Mutating a minibinder against a DUF3617 family protein

The starting design was a 66-residue helical minibinder that laid its first helix across strands and loops of a DUF3617 family protein from Alphaproteobacteria.

Target sequence: MIRARAALLIGALALATGPAAFGQEETLKAPPVLAGIWVFEADLNEACTFDGQARLMPTETEGEYGCELTARQDCPAIDVTYVVEQSCRASVEEDVLTVRSEIQNFLQGEPSAFYTPDNFQLRIESDSRMDGVLVGADIYPAVWQRADGAIS

Starting design: QKYSEEVLKTIIIQFFRLPPNVEGFKEAVRKILKLYEENKEVFNKYMTEEQKKRLAKFEKEIEAEE

Predicted complex (target, then binder):
């Protein structure tokens, strides 16, 4: 009889809205805090090495991050290396982090219209690991691992 | 020196990402042309028509300098 549903609409009996009034309100787990420093790598089928570092910075909007990343690519078969600084934005939808990047600076070589930004789509496995794909010139498996240590 | 088809595909993709003015570009072109000669079917499968035209242009530029 005294279900918590009626407590808001009618306010009929404050005493009857006791401890179970909105006890069915689901206690949401806080999502992992992703802010910090991450190292990443992608599997370019052993043709090239691709690795780098990203910093995720919290914003005023929950589940949205500013970010900066630097990616290094080395392709031994053609003896070329370059390093690209990128700004990015990252957003969480469910358990997926989507990273969209914009090229800021080539630390090696001239800016290129043929260099597409390095984007990612990652499943959040924990507060220290994300797995998914690099979405750039093609799609490659990628891993992000937290690099900033917490004081233990 | 033998690359699988999947590795060759990746090398092709990453080569065409390079700006032509990067240090070592001409040597990268020479290496790609050698791989092409050795793996024509794979290269022709994965290169776009524009990429084929670009590679031919780079080859001519290298030949003109030699």

Along that helix, Thr10 rested against target Leu44, Ala47 and Tyr140, Gln14 hydrogen-bonded to target Gln73, and Arg17 formed a salt bridge with target Asp118. Binder Ile11, Phe15 and Leu18 covered a hydrophobic stretch of the target made of Ala77, Ile78, Val80 and Tyr82. All structures and binding outcomes here were computed, and none was measured.

With p.Ala28Trp, the first candidate, predicted binding weakened. Ala28, in the binder's second helix, had only grazed target Ile78 and Val80. The tryptophan version could not be placed reliably, so it may have lacked room for so large a ring.

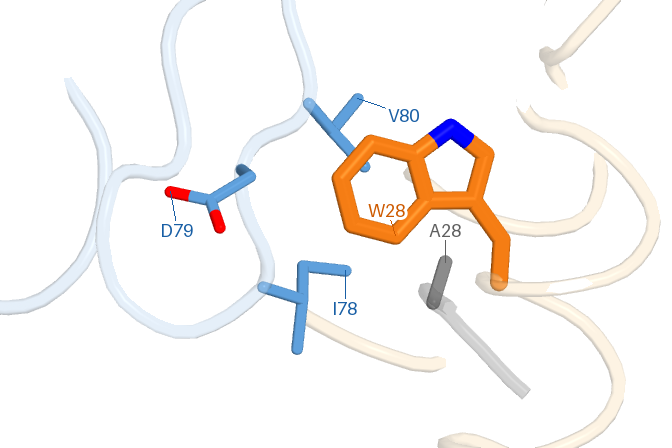
Binder p.Ala28Trp beside target Ile78, Asp79 and Val80, with the old side chain gray, the new one orange and target residues blue. The close-ups each come from a single predicted structure, whose polar contacts are dashed; a bond that most other predictions lack is treated as absent in the text.

When p.Ile11Ala was assessed, the candidate was predicted to underperform its parent, still the starting design. Ile11 had leaned on target Ala77 from the first helix. Alanine probably gave up useful hydrophobic contact, though no dependable pose emerged to confirm it.

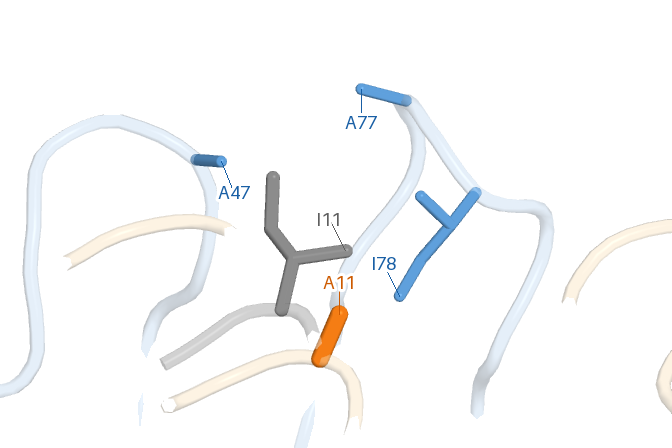
Binder p.Ile11Ala with target Ala47, Ala77 and Ile78.

The model suggested that p.Val7Tyr with p.Asn21His left affinity about where it was. Tyr7 kept valine's contact with target Ala47 and also reached Glu46, while the binder's loop residue 21 drew back from target Glu110. Binder Gln14 gained a backbone hydrogen bond to target Tyr82, but the pair brought no net benefit and was not kept.

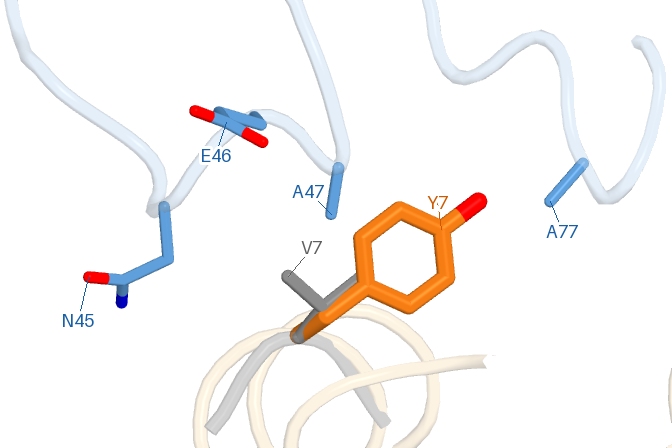
Binder p.Val7Tyr with target Asn45, Glu46, Ala47 and Ala77.

The variant p.Ala28Leu gave a predicted loss of affinity. Like tryptophan, leucine left the binding geometry uncertain, which suggested that the space beside target Ile78 and Val80 did not suit bulky hydrophobic side chains.

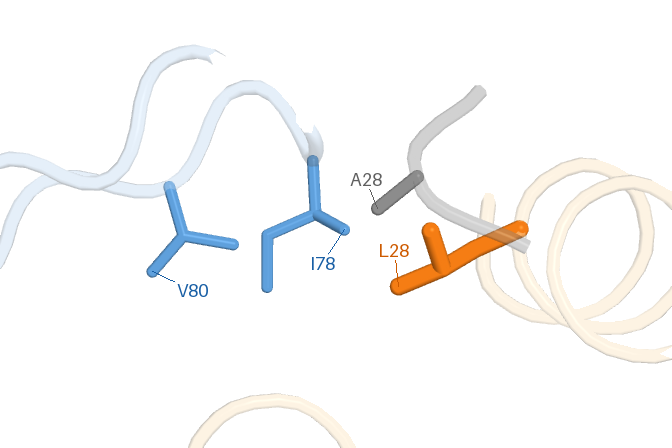
Binder p.Ala28Leu with target Ile78 and Val80.

With p.Val22Asp installed, the candidate was expected to be an equivalent binder. The loop valine had only brushed target Gly109 and aspartate found no lasting partner, so little changed at the interface. The parent stayed.

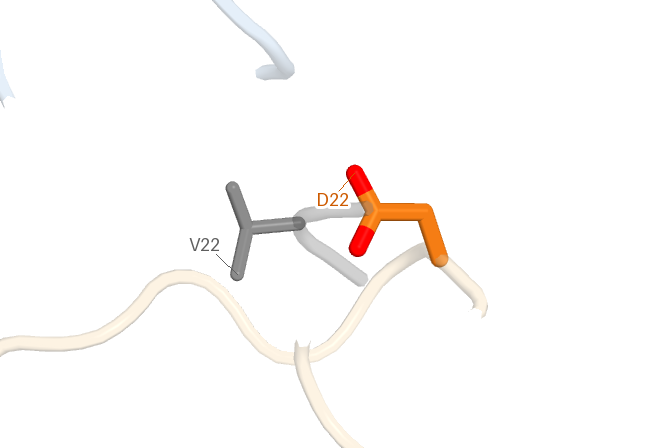
Binder p.Val22Asp, with the old binder overlaid on the new pose and no target residue near enough to draw.

With p.Leu18Val, predicted binding improved greatly, and this candidate became the parent. At the end of the first helix, the shorter valine touched target Val80 and Tyr82 just as leucine had, while neighboring binder Arg17 gained a hydrogen bond to target Tyr115. The helix may have settled differently, although these contacts hardly explained so large a gain.

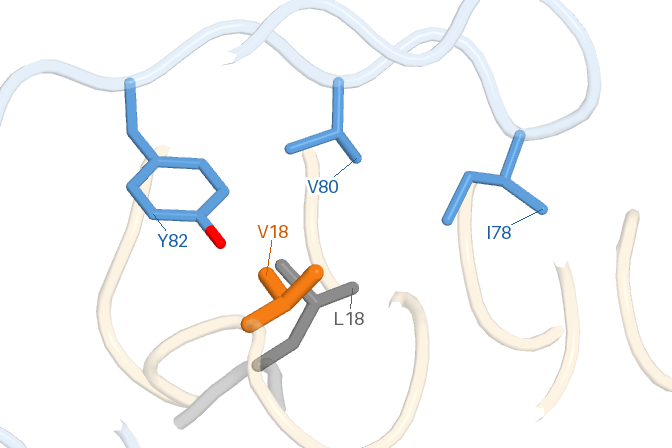
Binder p.Leu18Val with target Ile78, Val80 and Tyr82.

On assessment, p.Thr10Ala fell far below the parent in predicted affinity. Threonine had fitted against target Leu44, Ala47 and Tyr140 and hydrogen-bonded to Asn45, whereas alanine merely touched Asn45. A salt bridge from binder Lys31 to target Asp79 also disappeared. A lone methyl group was probably too small to fill this site.

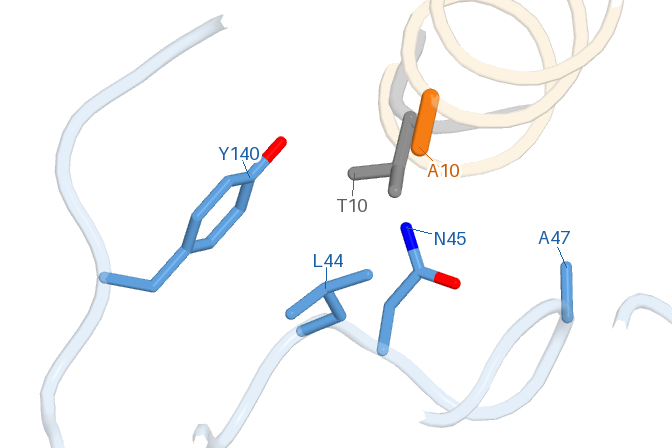
Binder p.Thr10Ala with target Leu44, Asn45, Ala47 and Tyr140.

The model suggested that p.Phe16Pro left affinity far lower than before. Phe16 had made only glancing contact with target Phe114, yet the mutant yielded no trustworthy pose. Proline lacks the backbone hydrogen-bond donor that a helix uses, so it likely distorted the turn carrying binder Arg17 and Val18.

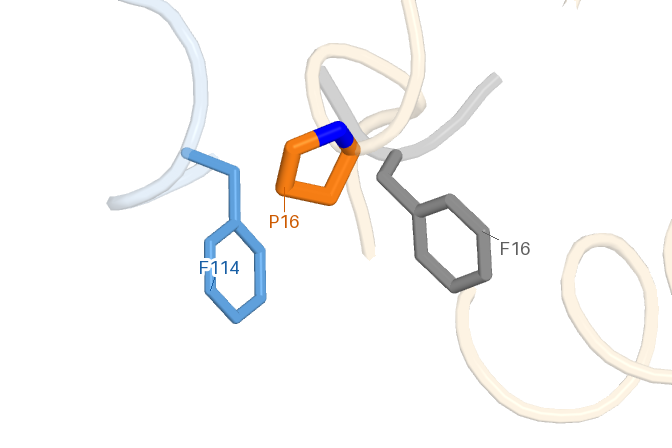
Binder p.Phe16Pro with target Phe114.

The variant p.Val22Gln brought a loss in predicted affinity. In this parent, the loop valine lay against target Gln108, whereas glutamine only skimmed target Gly109 and Glu110. Giving up that contact may explain why this mutation cost something when aspartate, tried before the contact existed, had not.

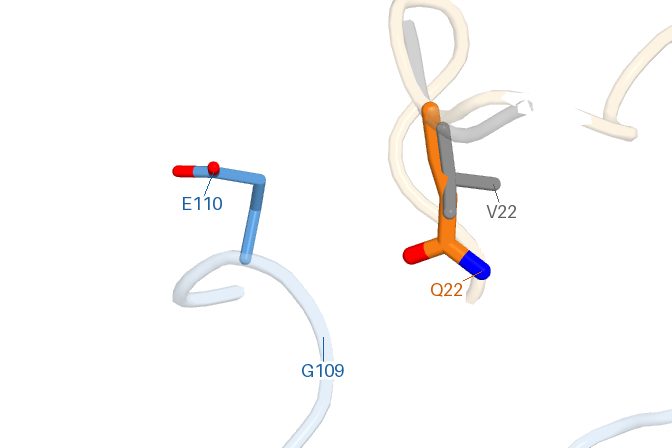
Binder p.Val22Gln near target Gly109 and Glu110, with the old binder overlaid on the new pose.

With p.Glu6Lys installed, the candidate was predicted to be a superior binder, and it became the parent. Near the start of the first helix, lysine settled against target Asn45, which glutamate had scarcely reached in the previous parent. Binder Arg17 also gained a hydrogen bond to target Gln73. No salt bridge to the lysine appeared, so the contacts gave no direct role to the reversed charge.

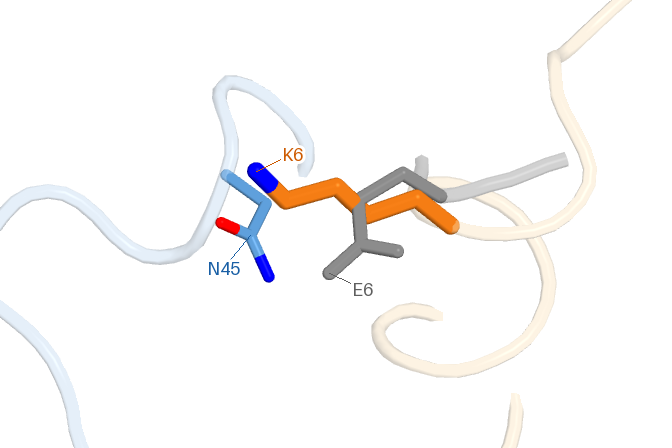
Binder p.Glu6Lys with target Asn45.

With p.Pro19Val and p.Ala28Ser together, predicted binding improved, and both were carried forward. The loop proline had contacted target Tyr82, Phe106 and Gly109, while valine only grazed target Phe114. Ser28 replaced alanine's nonpolar contact with target Ile78 by hydrogen bonds to the backbone of Ile78 and Asp79, plausibly because a small hydroxyl fitted where larger groups had not. Binder Gln14 gained hydrogen bonds to target Gln73 and Tyr140, while binder Lys9 lost its salt bridge to target Asp138. Neither mutation was tried alone, so neither could take the credit.

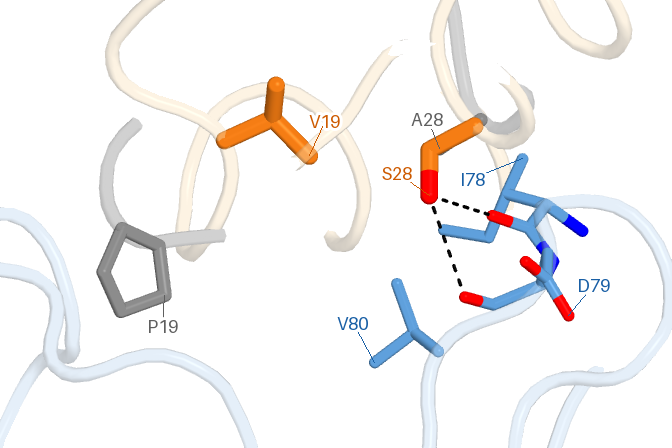
Binder p.Pro19Val and p.Ala28Ser with target Ile78, Asp79 and Val80, the old binder overlaid on the new pose.

Assessed together, p.Pro20Lys and p.Glu27Asp were predicted to underperform the parent. Lysine preserved the loop's contact with target Phe114. In the second helix, Asp27 still touched target Asp79 but now held its negative charge close to that residue's own. Repulsion was a plausible cause, although removing the rigid proline could also have mattered.

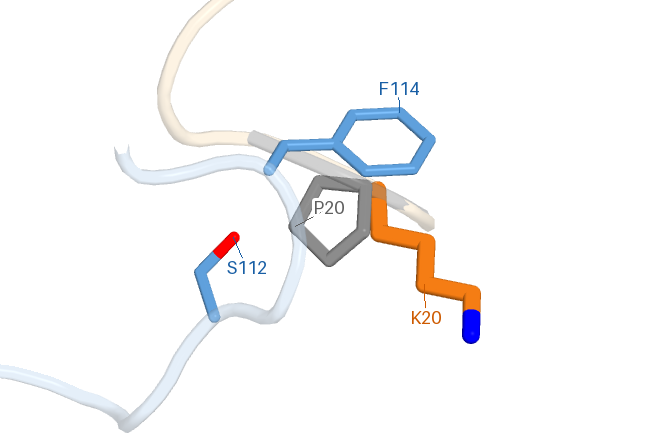
Binder p.Pro20Lys with target Ser112 and Phe114.

The model suggested that p.Phe16Tyr left affinity essentially unchanged, and the parent stayed. Either ring made only slight contact with target Phe114. This tolerance fitted the idea that proline had done its damage through the backbone.

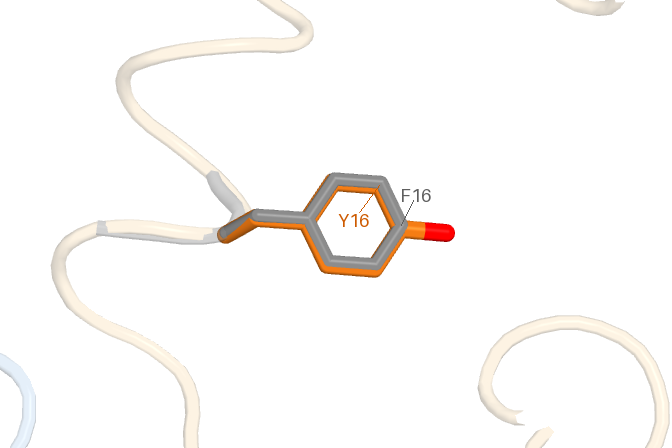
Binder p.Phe16Tyr, with no target residue near enough to draw.

The variant p.Phe15Leu came out at parity in predicted affinity and was not kept. Leucine retained little of phenylalanine's contact with target Ile78, and binder Ile11 shifted from target Ala77 to Ala47. Binder Arg17 traded some contacts for others around target Ser112 and Tyr115, which may have compensated.

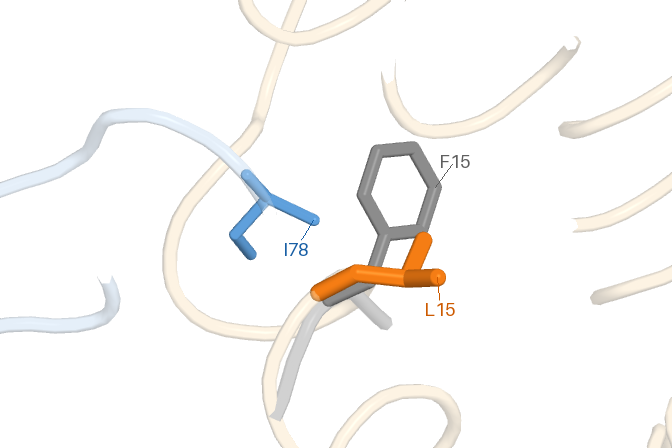
Binder p.Phe15Leu with target Ile78.

With p.Phe15Trp installed, the candidate was expected to be an inferior binder. Tryptophan still lay against target Ile78, and new contacts formed at target Tyr82. However, binder Ile11 left target Ala77, binder Arg17 left target Ala137, and binder Ser28 lost its bond to the backbone of target Asp79. The larger ring may have displaced its neighbors.

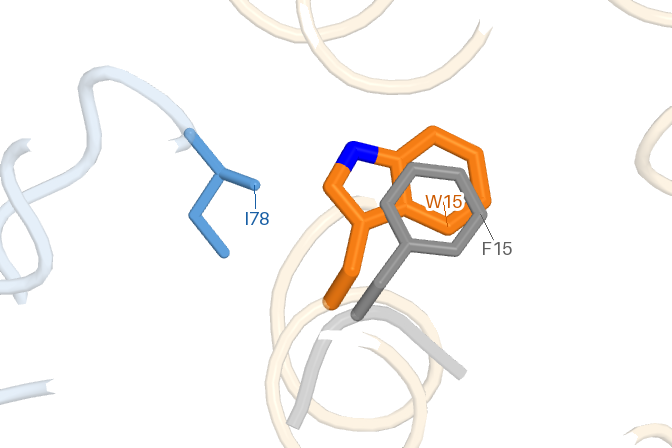
Binder p.Phe15Trp with target Ile78.

With p.Val18Leu, predicted binding improved, and the original leucine returned in the new parent. It kept valine's contacts with target Val80, Tyr82 and Tyr115, while its backbone hydrogen bond moved from target Ser112 to Tyr82. Binder Arg17 gained hydrogen bonds to target Ser112 and Tyr115, and binder Phe25 reached target Val80. Since the opposite swap had helped earlier, the preference probably depended on the mutations acquired in between. Both swaps brought a bond from binder Arg17 to target Tyr115, but so had the neutral p.Phe15Leu, so that bond was not a complete explanation.

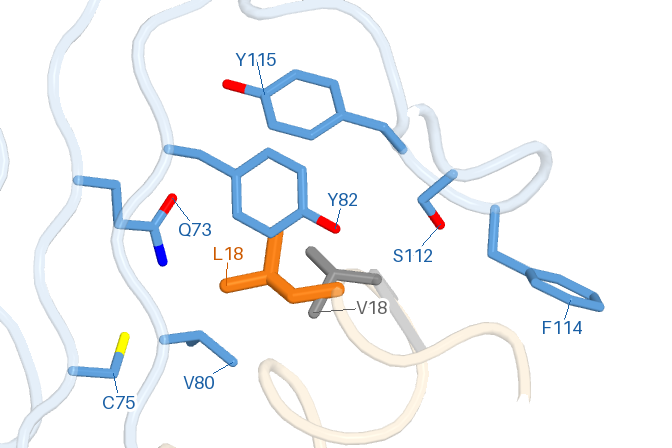
Binder p.Val18Leu with target residues including Val80, Tyr82, Ser112 and Tyr115.

When p.Val7Ala was assessed, its computed binding resembled that of the parent, which was retained. Alanine only brushed target Asn45 and Ala47, but binder Ile11, a helical turn away, picked up contact with Ala47 and perhaps covered for the missing valine.

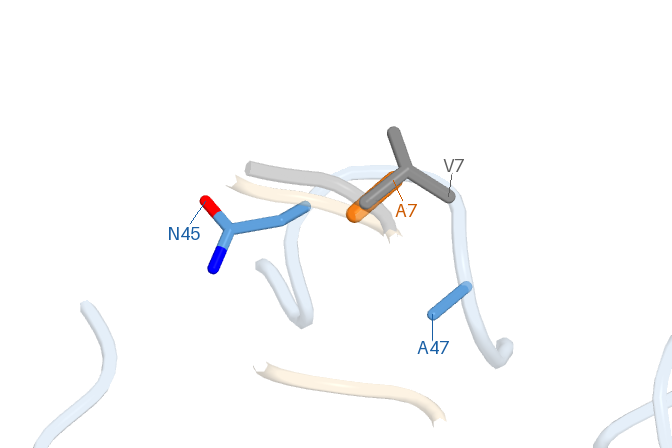
Binder p.Val7Ala with target Asn45 and Ala47.

The model suggested that p.Thr10Ile left affinity about where it was, and it was not adopted. Isoleucine lost the hydrogen bond to target Asn45 but still touched that residue, along with Leu44, Ala47 and Tyr140. Set beside the alanine result, this implied that filling the site mattered more than supplying a hydroxyl.

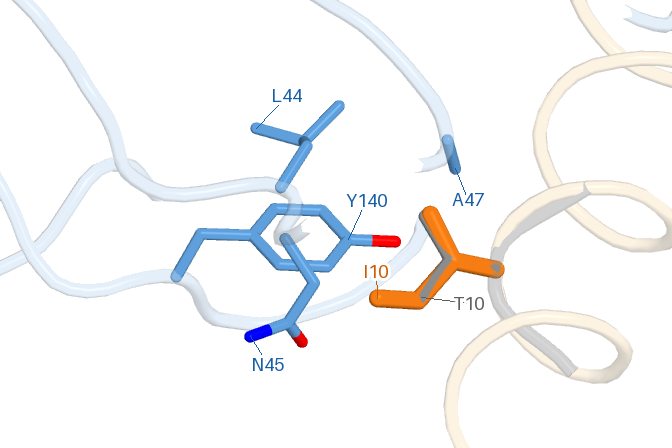
Binder p.Thr10Ile with target Leu44, Asn45, Ala47 and Tyr140.

The variant combining p.Lys6Glu and p.Val7Thr gave parity in predicted affinity, so the parent stayed. Glu6 maintained contact with target Asn45, while Thr7 stayed against target Ala47 and added a hydrogen bond to the Asn45 backbone. That bond may have offset the removal of lysine, but the effects were not separated.

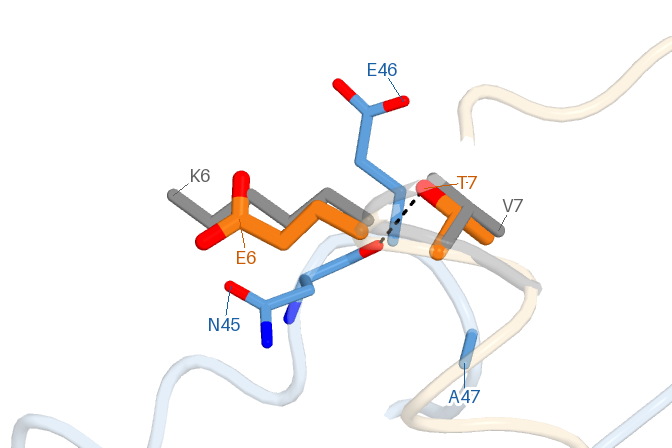
Binder p.Lys6Glu and p.Val7Thr with target Asn45, Glu46 and Ala47.

The best design overall was the candidate produced by p.Val18Leu. It differed from the start by p.Glu6Lys, p.Pro19Val and p.Ala28Ser, had a confidently modelled interface, and was predicted to bind far better.

Final design: QKYSEKVLKTIIIQFFRLVPNVEGFKESVRKILKLYEENKEVFNKYMTEEQKKRLAKFEKEIEAEE

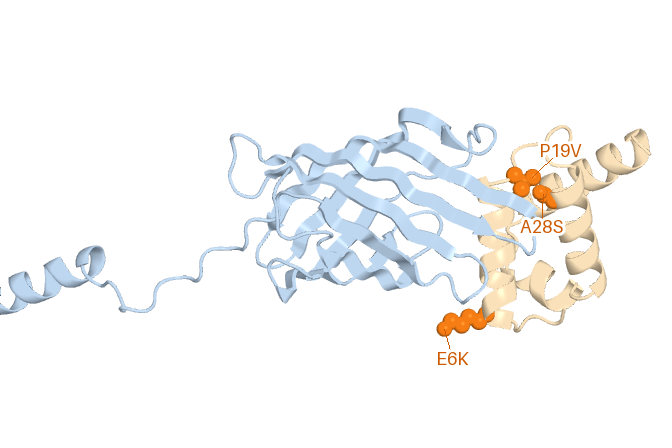
The final complex, with the target pale blue, the binder pale orange and side chains that differ from the start as orange spheres.

The predictions favored a binder whose intact first helix carried most of the interface. Its polar core, never itself mutated, was Gln14, bonded to target Gln73 and Tyr140, and Arg17, bonded to target Gln73, Tyr115 and Thr116 and paired with Asp118. Binder position 10 called for a branched side chain such as threonine or isoleucine, and position 11 for more hydrophobic bulk than alanine. Phenylalanine or leucine suited position 15 beside target Ile78, while leucine or valine, depending on the surrounding sequence, suited position 18 against target Val80 and Tyr82.

Around that core, the predictions favored a small residue at binder position 28, where serine, introduced alongside Val19, reached the target backbone. Lysine was favored at position 6, though glutamate matched it when paired with Thr7, and position 7 accepted varied sizes. They disfavored bulk at 28, tryptophan at 15, alanine at 10 or 11, proline at 16, glutamine at 22 and, less certainly, a negative charge held close to target Asp79.